# Nanobody contacts with a DNA repair methyltransferase

The target is methylated-DNA--[protein]-cysteine S-methyltransferase from Gammaproteobacteria.

Target sequence: MTTYTIIDTPFGQITLFASEYYLQGIDLFNIQADTISQSSQITQQLSRELKDFFIQAHNAWSIPLMYAGTDFQQTVWQYLRMIPIGETRTYSEVASALNTSARAVGNVCRANPFPIVVPCHRVVSKAGLGGFAGKIEGHEMTVKQWLLDHEQK

Starting nanobody, numbered sequentially along the chain: QVQLVESGGGLVQAGDSLRLSCAASGRTDNTNYMGWFRQALGKEREFVAVIRWFDDRTYYTDSVKGRFTISRDNAKNTVYLQMNSLKPEDTAVYYCARLYFFDASTYTPSDDKDYWGQGTQVTVSS

Modelled complex:
């Protein structure tokens, strides 16, 4: 049974999706406004870890994640979690480290079910921010910039 | 290095209006929220209103909803509190705050990166 919880952040509301035992996803941009938010032990735990993150960035995520996706996708997501706070990598750098293409890395970042916890926002293009949540401009990119700025503080 | 300067307080009659303003100087890249808290004599400081800088989402304490309006100047790091239909229970020192984090579920700031003004007195006589 999937439950969801709405959390206020400095850049807007976000939605957490969880089963009884695992986080199933984080949605930064689609608010389930017509569904009553239900708290679970998993969403309470992530809410505390996110509150701590928004006060001061950290990599101390202990929330159990429901890993779904190919072995390749999981390999990329695990690599992203090792990128230190305040650092970025280009798509080409990640691709070189994992013996794949920059396009494949971008596709896996786009498919990331756990943004922030799996920090795809730390992957950028050589010329700028690249994309975020499947977009290259607009609101989504201002959130990516906010996250990167936050991690410099 | 961040300074907050409140203005607009004073003595008024019940039913009157006042407009408070608060100008922040210094670095603005750490402002995620700005707003107003108040402290009546003998009471703890309480939340009044806050605006989230990213998208202008506003939050109000229940006792002021419909009477007070928080707004900001898009070109300046300044917030305003329009206070209409003032009541004697609105009498307090009003503090401007610049917050890095604001917990919207409990209406509390929780970060030592916050900045506070010196306060301005609002007195509403019956």
């Amino acid at each position: 049974m999937t439950t969801y919880t709405i959390i206020d952040t400095p850049f807007g509301q976000i939605t957490l999706f969880a089963s009884e035992y695992y986080l199933q996803g984080i949605d930064l941009f689609n608010i389930q406004a017509d569904t009553i938010s239900q708290s679970s032990q998993i969403t309470q735990q992530l809410s505390r870890e996110l509150k701590d993150f928004f006060i001061q960035a950290h990599n101390a995520w202990s929330i159990p994640l429901m890993y779904a996706g190919t072995d390749f996708q999981q390999t990329v997501w695990q690599y992203l979690r090792m990128i230190p706070i305040g650092e970025t990598r280009t798509y080409s750098e990640v691709a070189s480290a994992l013996n794949t293409s920059a396009r494949a890395v971008g596709n896996v970042c786009r498919a990331n079910p756990f943004p922030i916890v799996v920090p795809c926002h730390r992957v950028v293009s050589k010329a700028g921010l690249g994309g975020f949540a499947g977009k290259i401009e607009g609101h989504e990119m201002t959130v990516k910039q906010w996250l990167l700025d936050h991690e410099q503080k | 290095q961040v300074q907050l300067v409140e203005s607009g307080g004073g003595l008024v009659q019940a039913g009157d209006s006042l407009r408070l303003s608060c100008a922040a100087s210094g670095r603005t890249d750490n402002t995620n929220y700005m707003g107003w808290f108040r402290q009546a004599l003998g009471k703890e400081r309480e939340f009044v209103a806050v605006i989230r800088w990213f998208d202008d989402r506003t939050y109000y304490t229940d006792s002021v909803k419909g009477r007070f309006t928080i707004s900001r100047d898009n070109a300046k790091n300044t917030v305003y509190l329009q206070m209409n239909s003032l009541k004697p229970e609105d009498t307090a020192v009003y503090y401007c705050a610049r917050l890095y984090f604001f917990d919207a579920s409990t209406y509390t700031p929780s970060d030592d990166k916050d900045y506070w003004g010196q306060g301005t007195q609002v007195t509403v006589s019956s």

Every structure and binding outcome here is a computed prediction, and none comes from measurement.

## CDR3 and the target's K51, F54 and I55

Step 1 makes three edits to the binder: N30->Q, F101->K and A104->T. Of the starting design and this variant, the starting design is by far the better predicted binder, so it remains the working design. Its F101 lies against the target's K51, F54 and I55, while N30 meets target K153 and A104 meets target D8. The variant has no reliable pose. A lysine plausibly suits a greasy patch beside another lysine poorly, but any of the three edits could contribute.

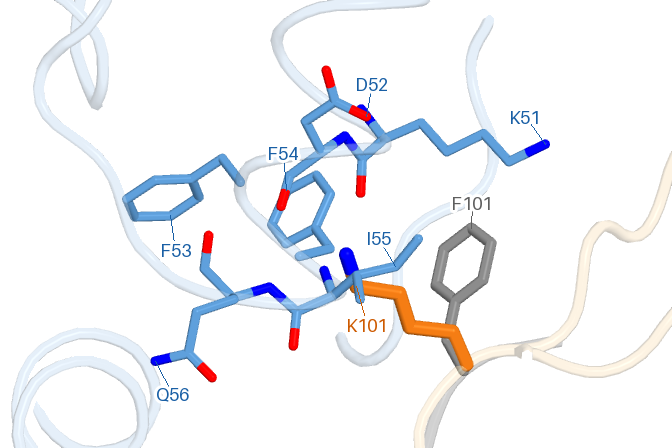
F101->K near target K51, F54 and I55, with the old side chain gray, the new one orange and target residues blue. Only one of the repeated predictions is pictured each time, with dashes for its possible hydrogen bonds; the text follows the consensus of the predictions, so the two can differ.

Step 2 tries Y59->W in CDR2, which renders the binder far less sticky in the prediction. Y59 only grazes target D8, yet with tryptophan the binder cannot be placed with confidence. So light a contact does not explain the loss.

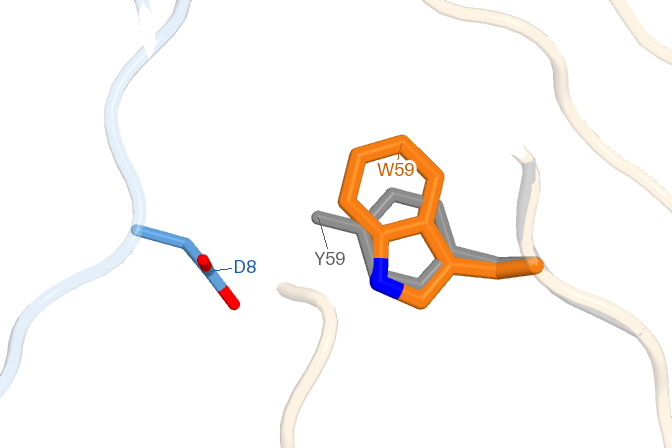
Y59->W beside target D8.

In step 3, the F101->L variant is predicted to perform far worse than the working design. No dependable pose replaces the packing on target K51, F54 and I55. Leucine is still hydrophobic, so this single edit suggests that the patch needs the size or flat face of the phenyl ring.

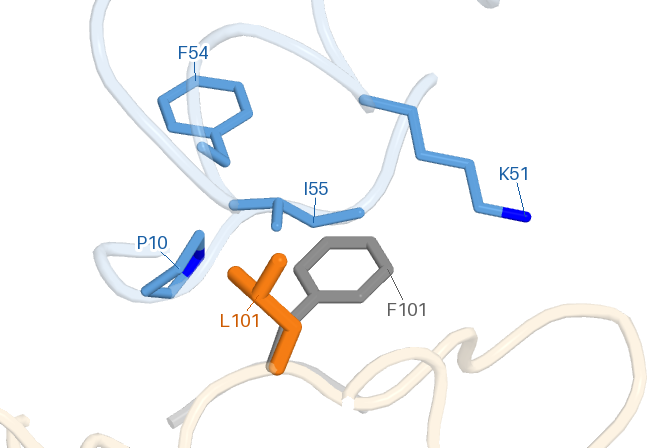
F101->L with target P10, K51, F54 and I55.

## Around the target's D8–G12 stretch and W146

Step 4 evaluates N32->S, Y33->F and R52->I. This binder is expected to bind far more weakly than the working design. Before the edits, binder N32 and Y33 rest on target P10, and N32 also hydrogen-bonds to target W146. Binder R52 forms a salt bridge with target D8, bonds to the T9 backbone and lies over P10 and G12. Isoleucine cannot make those polar bonds, and serine has less reach than asparagine, but without a trustworthy new pose the cause stays open.

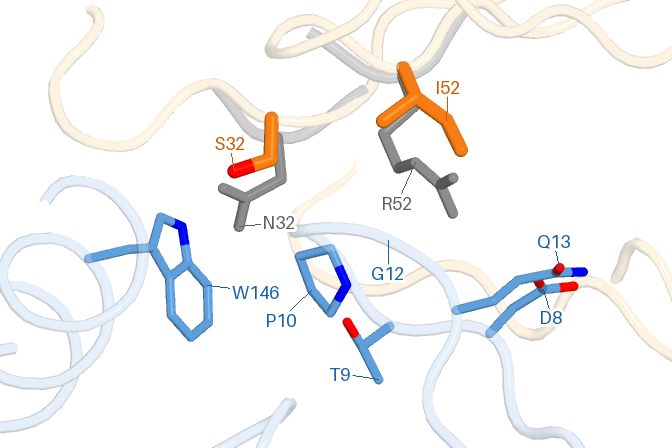
R52->I and N32->S among target D8, T9, P10, G12 and W146.

Step 5 combines F54->Y, D55->E and D103->N, and computed affinity declines steeply. In the working design, the binder's own F54 nestles against target F11, H139 and T142, its D55 brushes target G12, and its D103 pairs with target K51. The edits look mild, adding a hydroxyl, lengthening an acid and removing a charge, yet together they leave the pose uncertain.

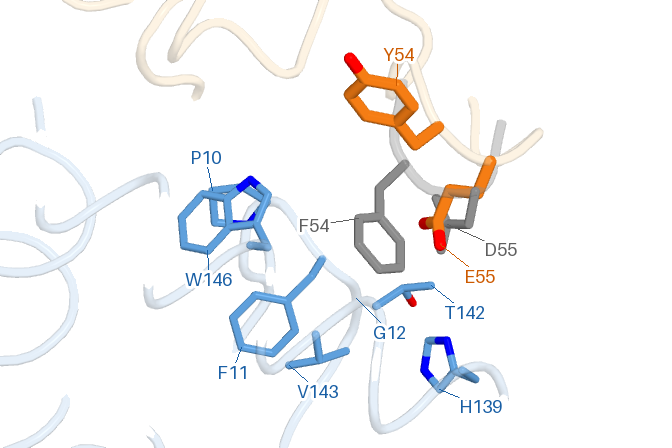
F54->Y and D55->E near target F11, G12, H139 and T142.

Step 6 brings N32->S, Y100->D and S110->M. Between this variant and the working design, the prediction heavily favors the working design. There, binder Y100 hydrogen-bonds to target H150 and leans on H150 and K153, binder N32 bonds to target W146, and binder S110 skims target I55. The variant finds no convincing placement. Losing the tyrosine ring may matter, though that edit is not tested alone.

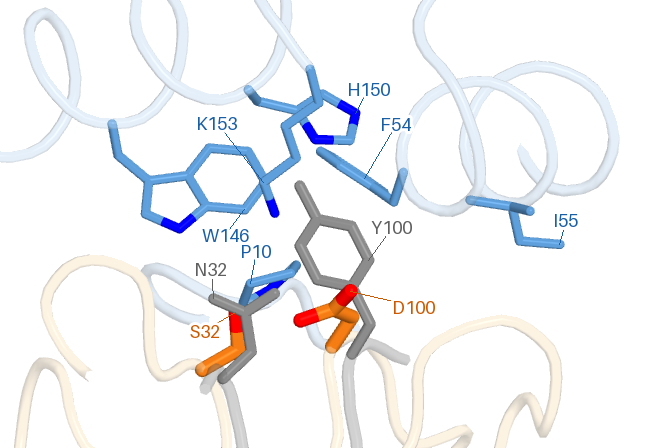
Y100->D and N32->S with target P10, W146, H150 and K153.

Step 7 introduces Y33->P, F54->R and Y100->S, which leave the modelled binder about as sticky as before. The pose, however, is different. Binder position 33 moves from target P10 to D8, R54 holds no steady contact, and position 100 leaves target H150 and K153 for a faint touch on D8, T9 and P10. A tie in another pose says little about whether the original one needs these rings. The working design is kept.

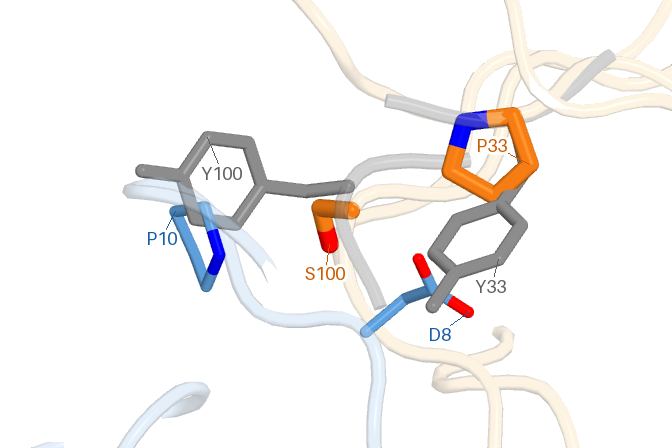
Y100->S and Y33->P near target D8 and P10, with the old binder laid onto the new pose.

In step 8, the variant with R52->K, R57->Y and D111->S is predicted to perform much worse than the working design. Its placement is unreliable. Beforehand, binder R57 only grazes target Q13 and binder D111 has no stable partner, so R52 is the main contact altered. Lysine keeps the charge but may not bridge target D8 and the T9 backbone as arginine's forked tip does. The other two edits could matter as well.

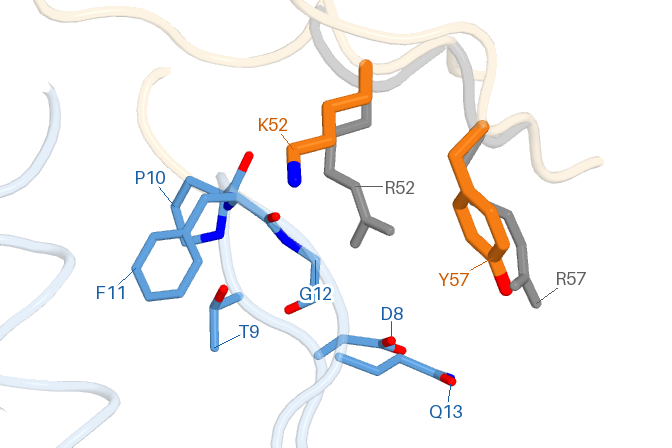
R52->K and R57->Y along target residues D8 to Q13.

Step 9 evaluates R52->P alone, and the binder is expected to bind far more weakly. No credible pose emerges. Proline cannot make arginine's bonds to target D8 and T9, but it also restricts the backbone and removes an amide hydrogen, so the damage may lie in the shape of CDR2.

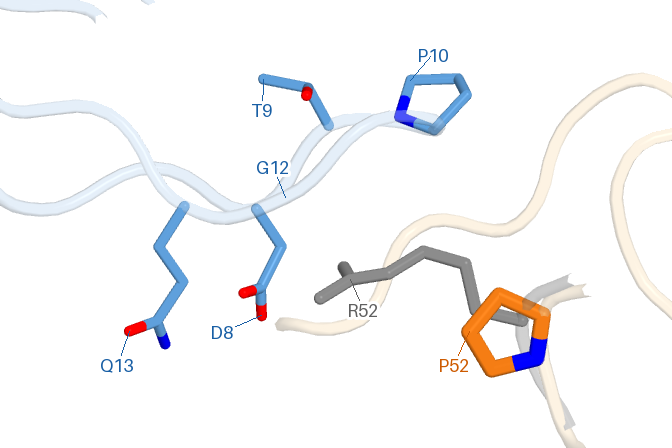
R52->P beside target D8, T9, P10 and G12.

## Rings and charges against the target's helices

Step 10 makes F54->L, Y100->L and D103->T. In silico, affinity falls far below that of the working design. The edits remove the ring against target F11, H139 and T142, the ring against target H150 and K153, and the salt bridge to target K51. Leucines may fill the ring sites poorly, but the new pose is too uncertain to read, and the lost charge is another candidate.

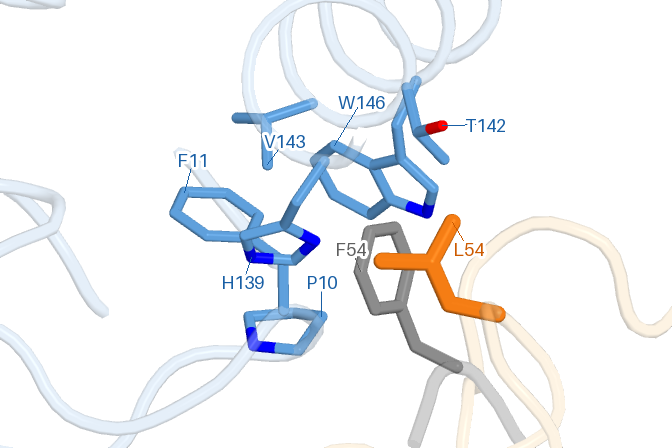
F54->L among target F11, H139, T142, V143 and W146.

Step 11 tries N30->L, F101->I and D103->N. Of the two designs, the working design is much the better predicted binder. Its contacts with target K153 and the K51, F54 and I55 patch give way to an unresolved pose. This agrees with step 3, where an aliphatic side chain also fails to replace binder F101, although here the salt bridge to target K51 goes too.

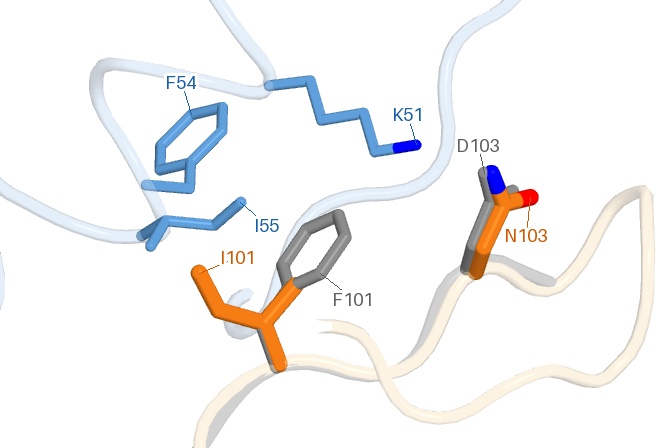
F101->I and D103->N facing target K51, F54 and I55.

## CDR2 at target D8, and the neighboring loops

Step 12 makes R52->A, which renders the binder stickier in the prediction. Alanine has no steady contact with the target, but binder R57 takes over, forming the salt bridge to target D8, bonding to the T9 backbone and resting on G12. A small residue at 52 plausibly makes room for an arginine that serves this site better. The earlier replacements may have prevented that exchange: isoleucine is bulkier, proline constrains the backbone, and lysine arrived with R57 removed. The R52->A variant becomes the working design.

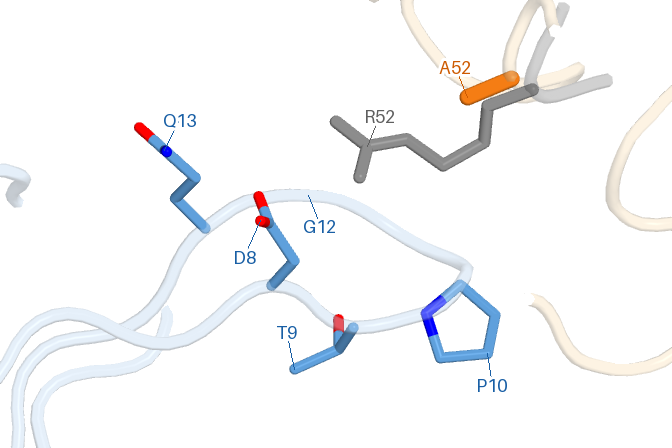
R52->A with target D8, T9, P10 and G12.

In step 13, the variant with Y59->K, A104->Y and K113->L is predicted to perform far worse than the new working design. In that design, binder Y59 hydrogen-bonds to target D8, binder A104 sits against the same residue, and binder K113 bonds to target Q56 and the I55 backbone. The variant cannot be positioned reliably. Leucine's side chain cannot donate those bonds and tyrosine may crowd position 104, but the effects cannot be separated.

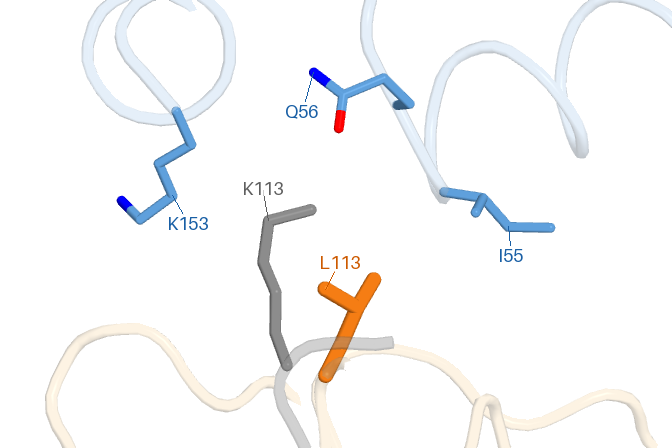
K113->L near target I55, Q56 and K153.

Step 14 evaluates Y33->Q, Y100->N and D103->E. This binder is expected to bind much more weakly than the working design, and no clear pose forms. Glutamate keeps the charge that pairs with target K51, so suspicion falls on the rings lost from target P10 and from target H150 and K153. The acid's extra length could also be at fault.

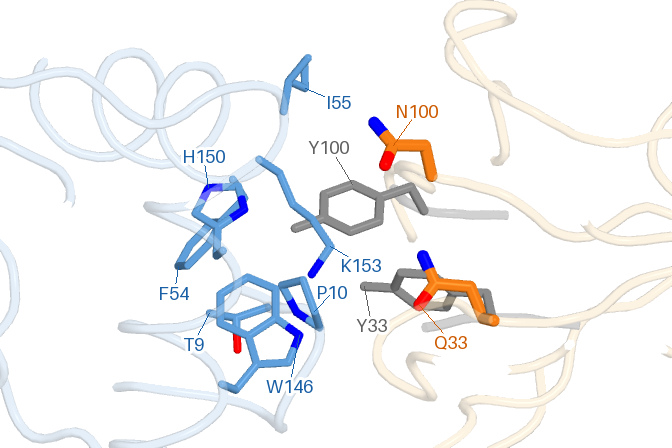
Y100->N and Y33->Q with target P10, W146, H150 and K153.

Step 15 repeats Y59->W, now alongside A52, and computed affinity declines relative to the working design. The hydrogen bond to target D8 becomes a packing contact, and binder S110 loses its packing against target I55. A carboxylate is probably better served by a hydroxyl than by a ring surface alone. The loss is milder than in step 2, so the cost of this edit depends on its surroundings.

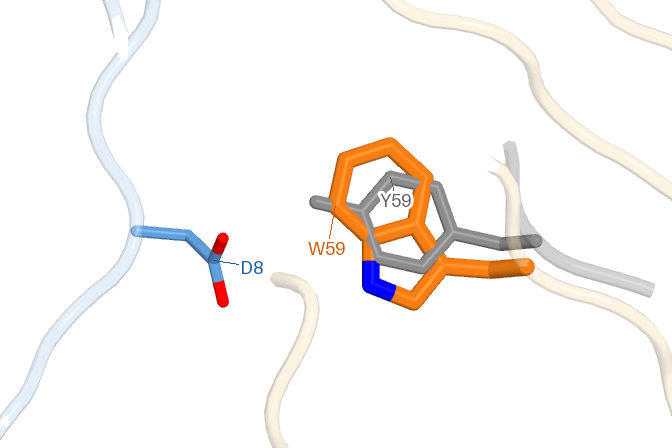
Y59->W next to target D8.

Step 16 combines D29->S, W53->V and Y59->W. Of the working design and this variant, the better predicted binder is the variant. W59 again trades the hydrogen bond to target D8 for packing, while binder positions 29 and 53 have no steady target contact before or after. Since Y59->W alone loses ground, the gain appears to need one or both of the other edits. The contacts do not explain it, though a change in loop shape is possible. All three edits pass into the working design.

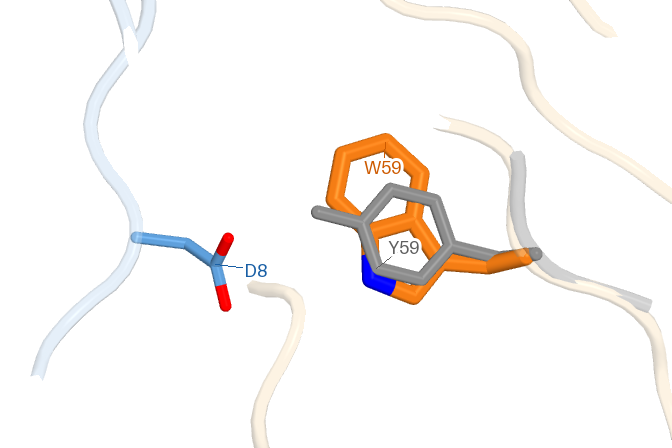
Y59->W and the target's D8.

## CDR3 and CDR1 at target I55, Q56 and P10

Step 17 makes D55->S, F101->V and K113->R, rendering the modelled binder far less sticky. Beforehand, binder D55 only brushes target F11 and G12, binder F101 covers target K51, F54 and I55, and binder K113 bonds to target I55 and Q56. Afterward the pose is indeterminate. Valine is plausibly too small to replace the ring, in keeping with the other edits at 101, though it is not isolated here.

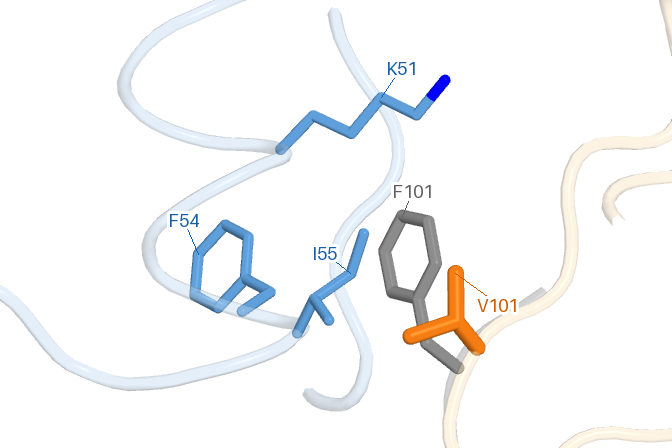
F101->V facing target K51, F54 and I55.

In step 18, the variant with N30->S, Y33->D and K113->P is predicted to perform far worse than the working design. The original residues meet target K153, P10, and I55 with Q56, respectively, and no dependable pose shows what replaces those contacts. Aspartate is a poor partner for the nonpolar ring of target P10, and proline cannot make lysine's hydrogen bonds, so either edit could contribute.

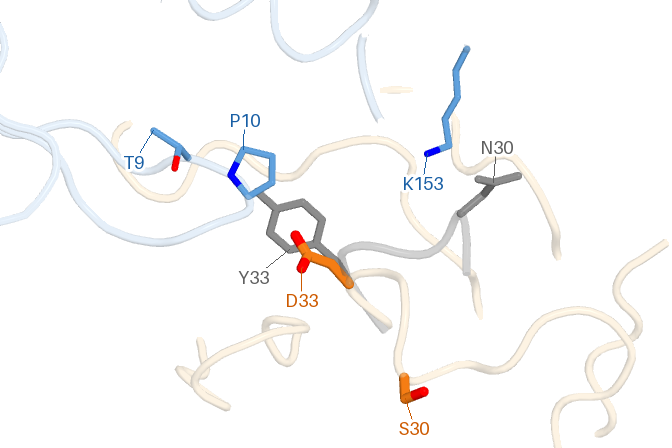
N30->S and Y33->D near target T9, P10 and K153.

## The whole interface

The best design carries D29->S, R52->A, W53->V and Y59->W. It is predicted to bind far better than the starting design, and its interface is modelled with confidence.

Final sequence: QVQLVESGGGLVQAGDSLRLSCAASGRTSNTNYMGWFRQALGKEREFVAVIAVFDDRTWYTDSVKGRFTISRDNAKNTVYLQMNSLKPEDTAVYYCARLYFFDASTYTPSDDKDYWGQGTQVTVSS

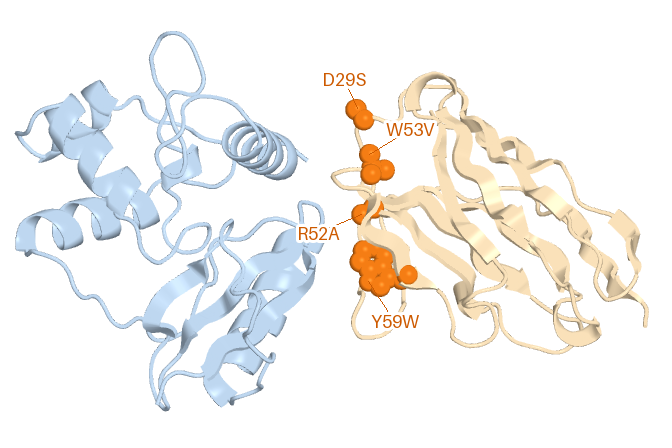
The final complex, with the target pale blue, the binder pale orange and the side chains that differ from the start as orange spheres.

The predictions favor aromatic rings on the binder's main packing sites. The evidence is clearest for F101 against target K51, F54 and I55, where even leucine fares badly. Grouped edits also support keeping binder F54 against target F11, H139, T142, V143 and W146, binder Y100 against target H150 and K153, and binder Y33 against target P10.

Among polar contacts, they favor an arginine at target D8 and the adjoining backbone, best supplied by binder R57 with a small alanine at 52. The best design also keeps the amide of N32 at target W146, the acid of D103 at target K51 and the amine of K113 at target I55 and Q56, though none of these is tested alone.

The predictions argue against proline at binder position 52, against replacing the ring at 101, and against tryptophan at 59 unless the edits at 29 and 53 accompany it.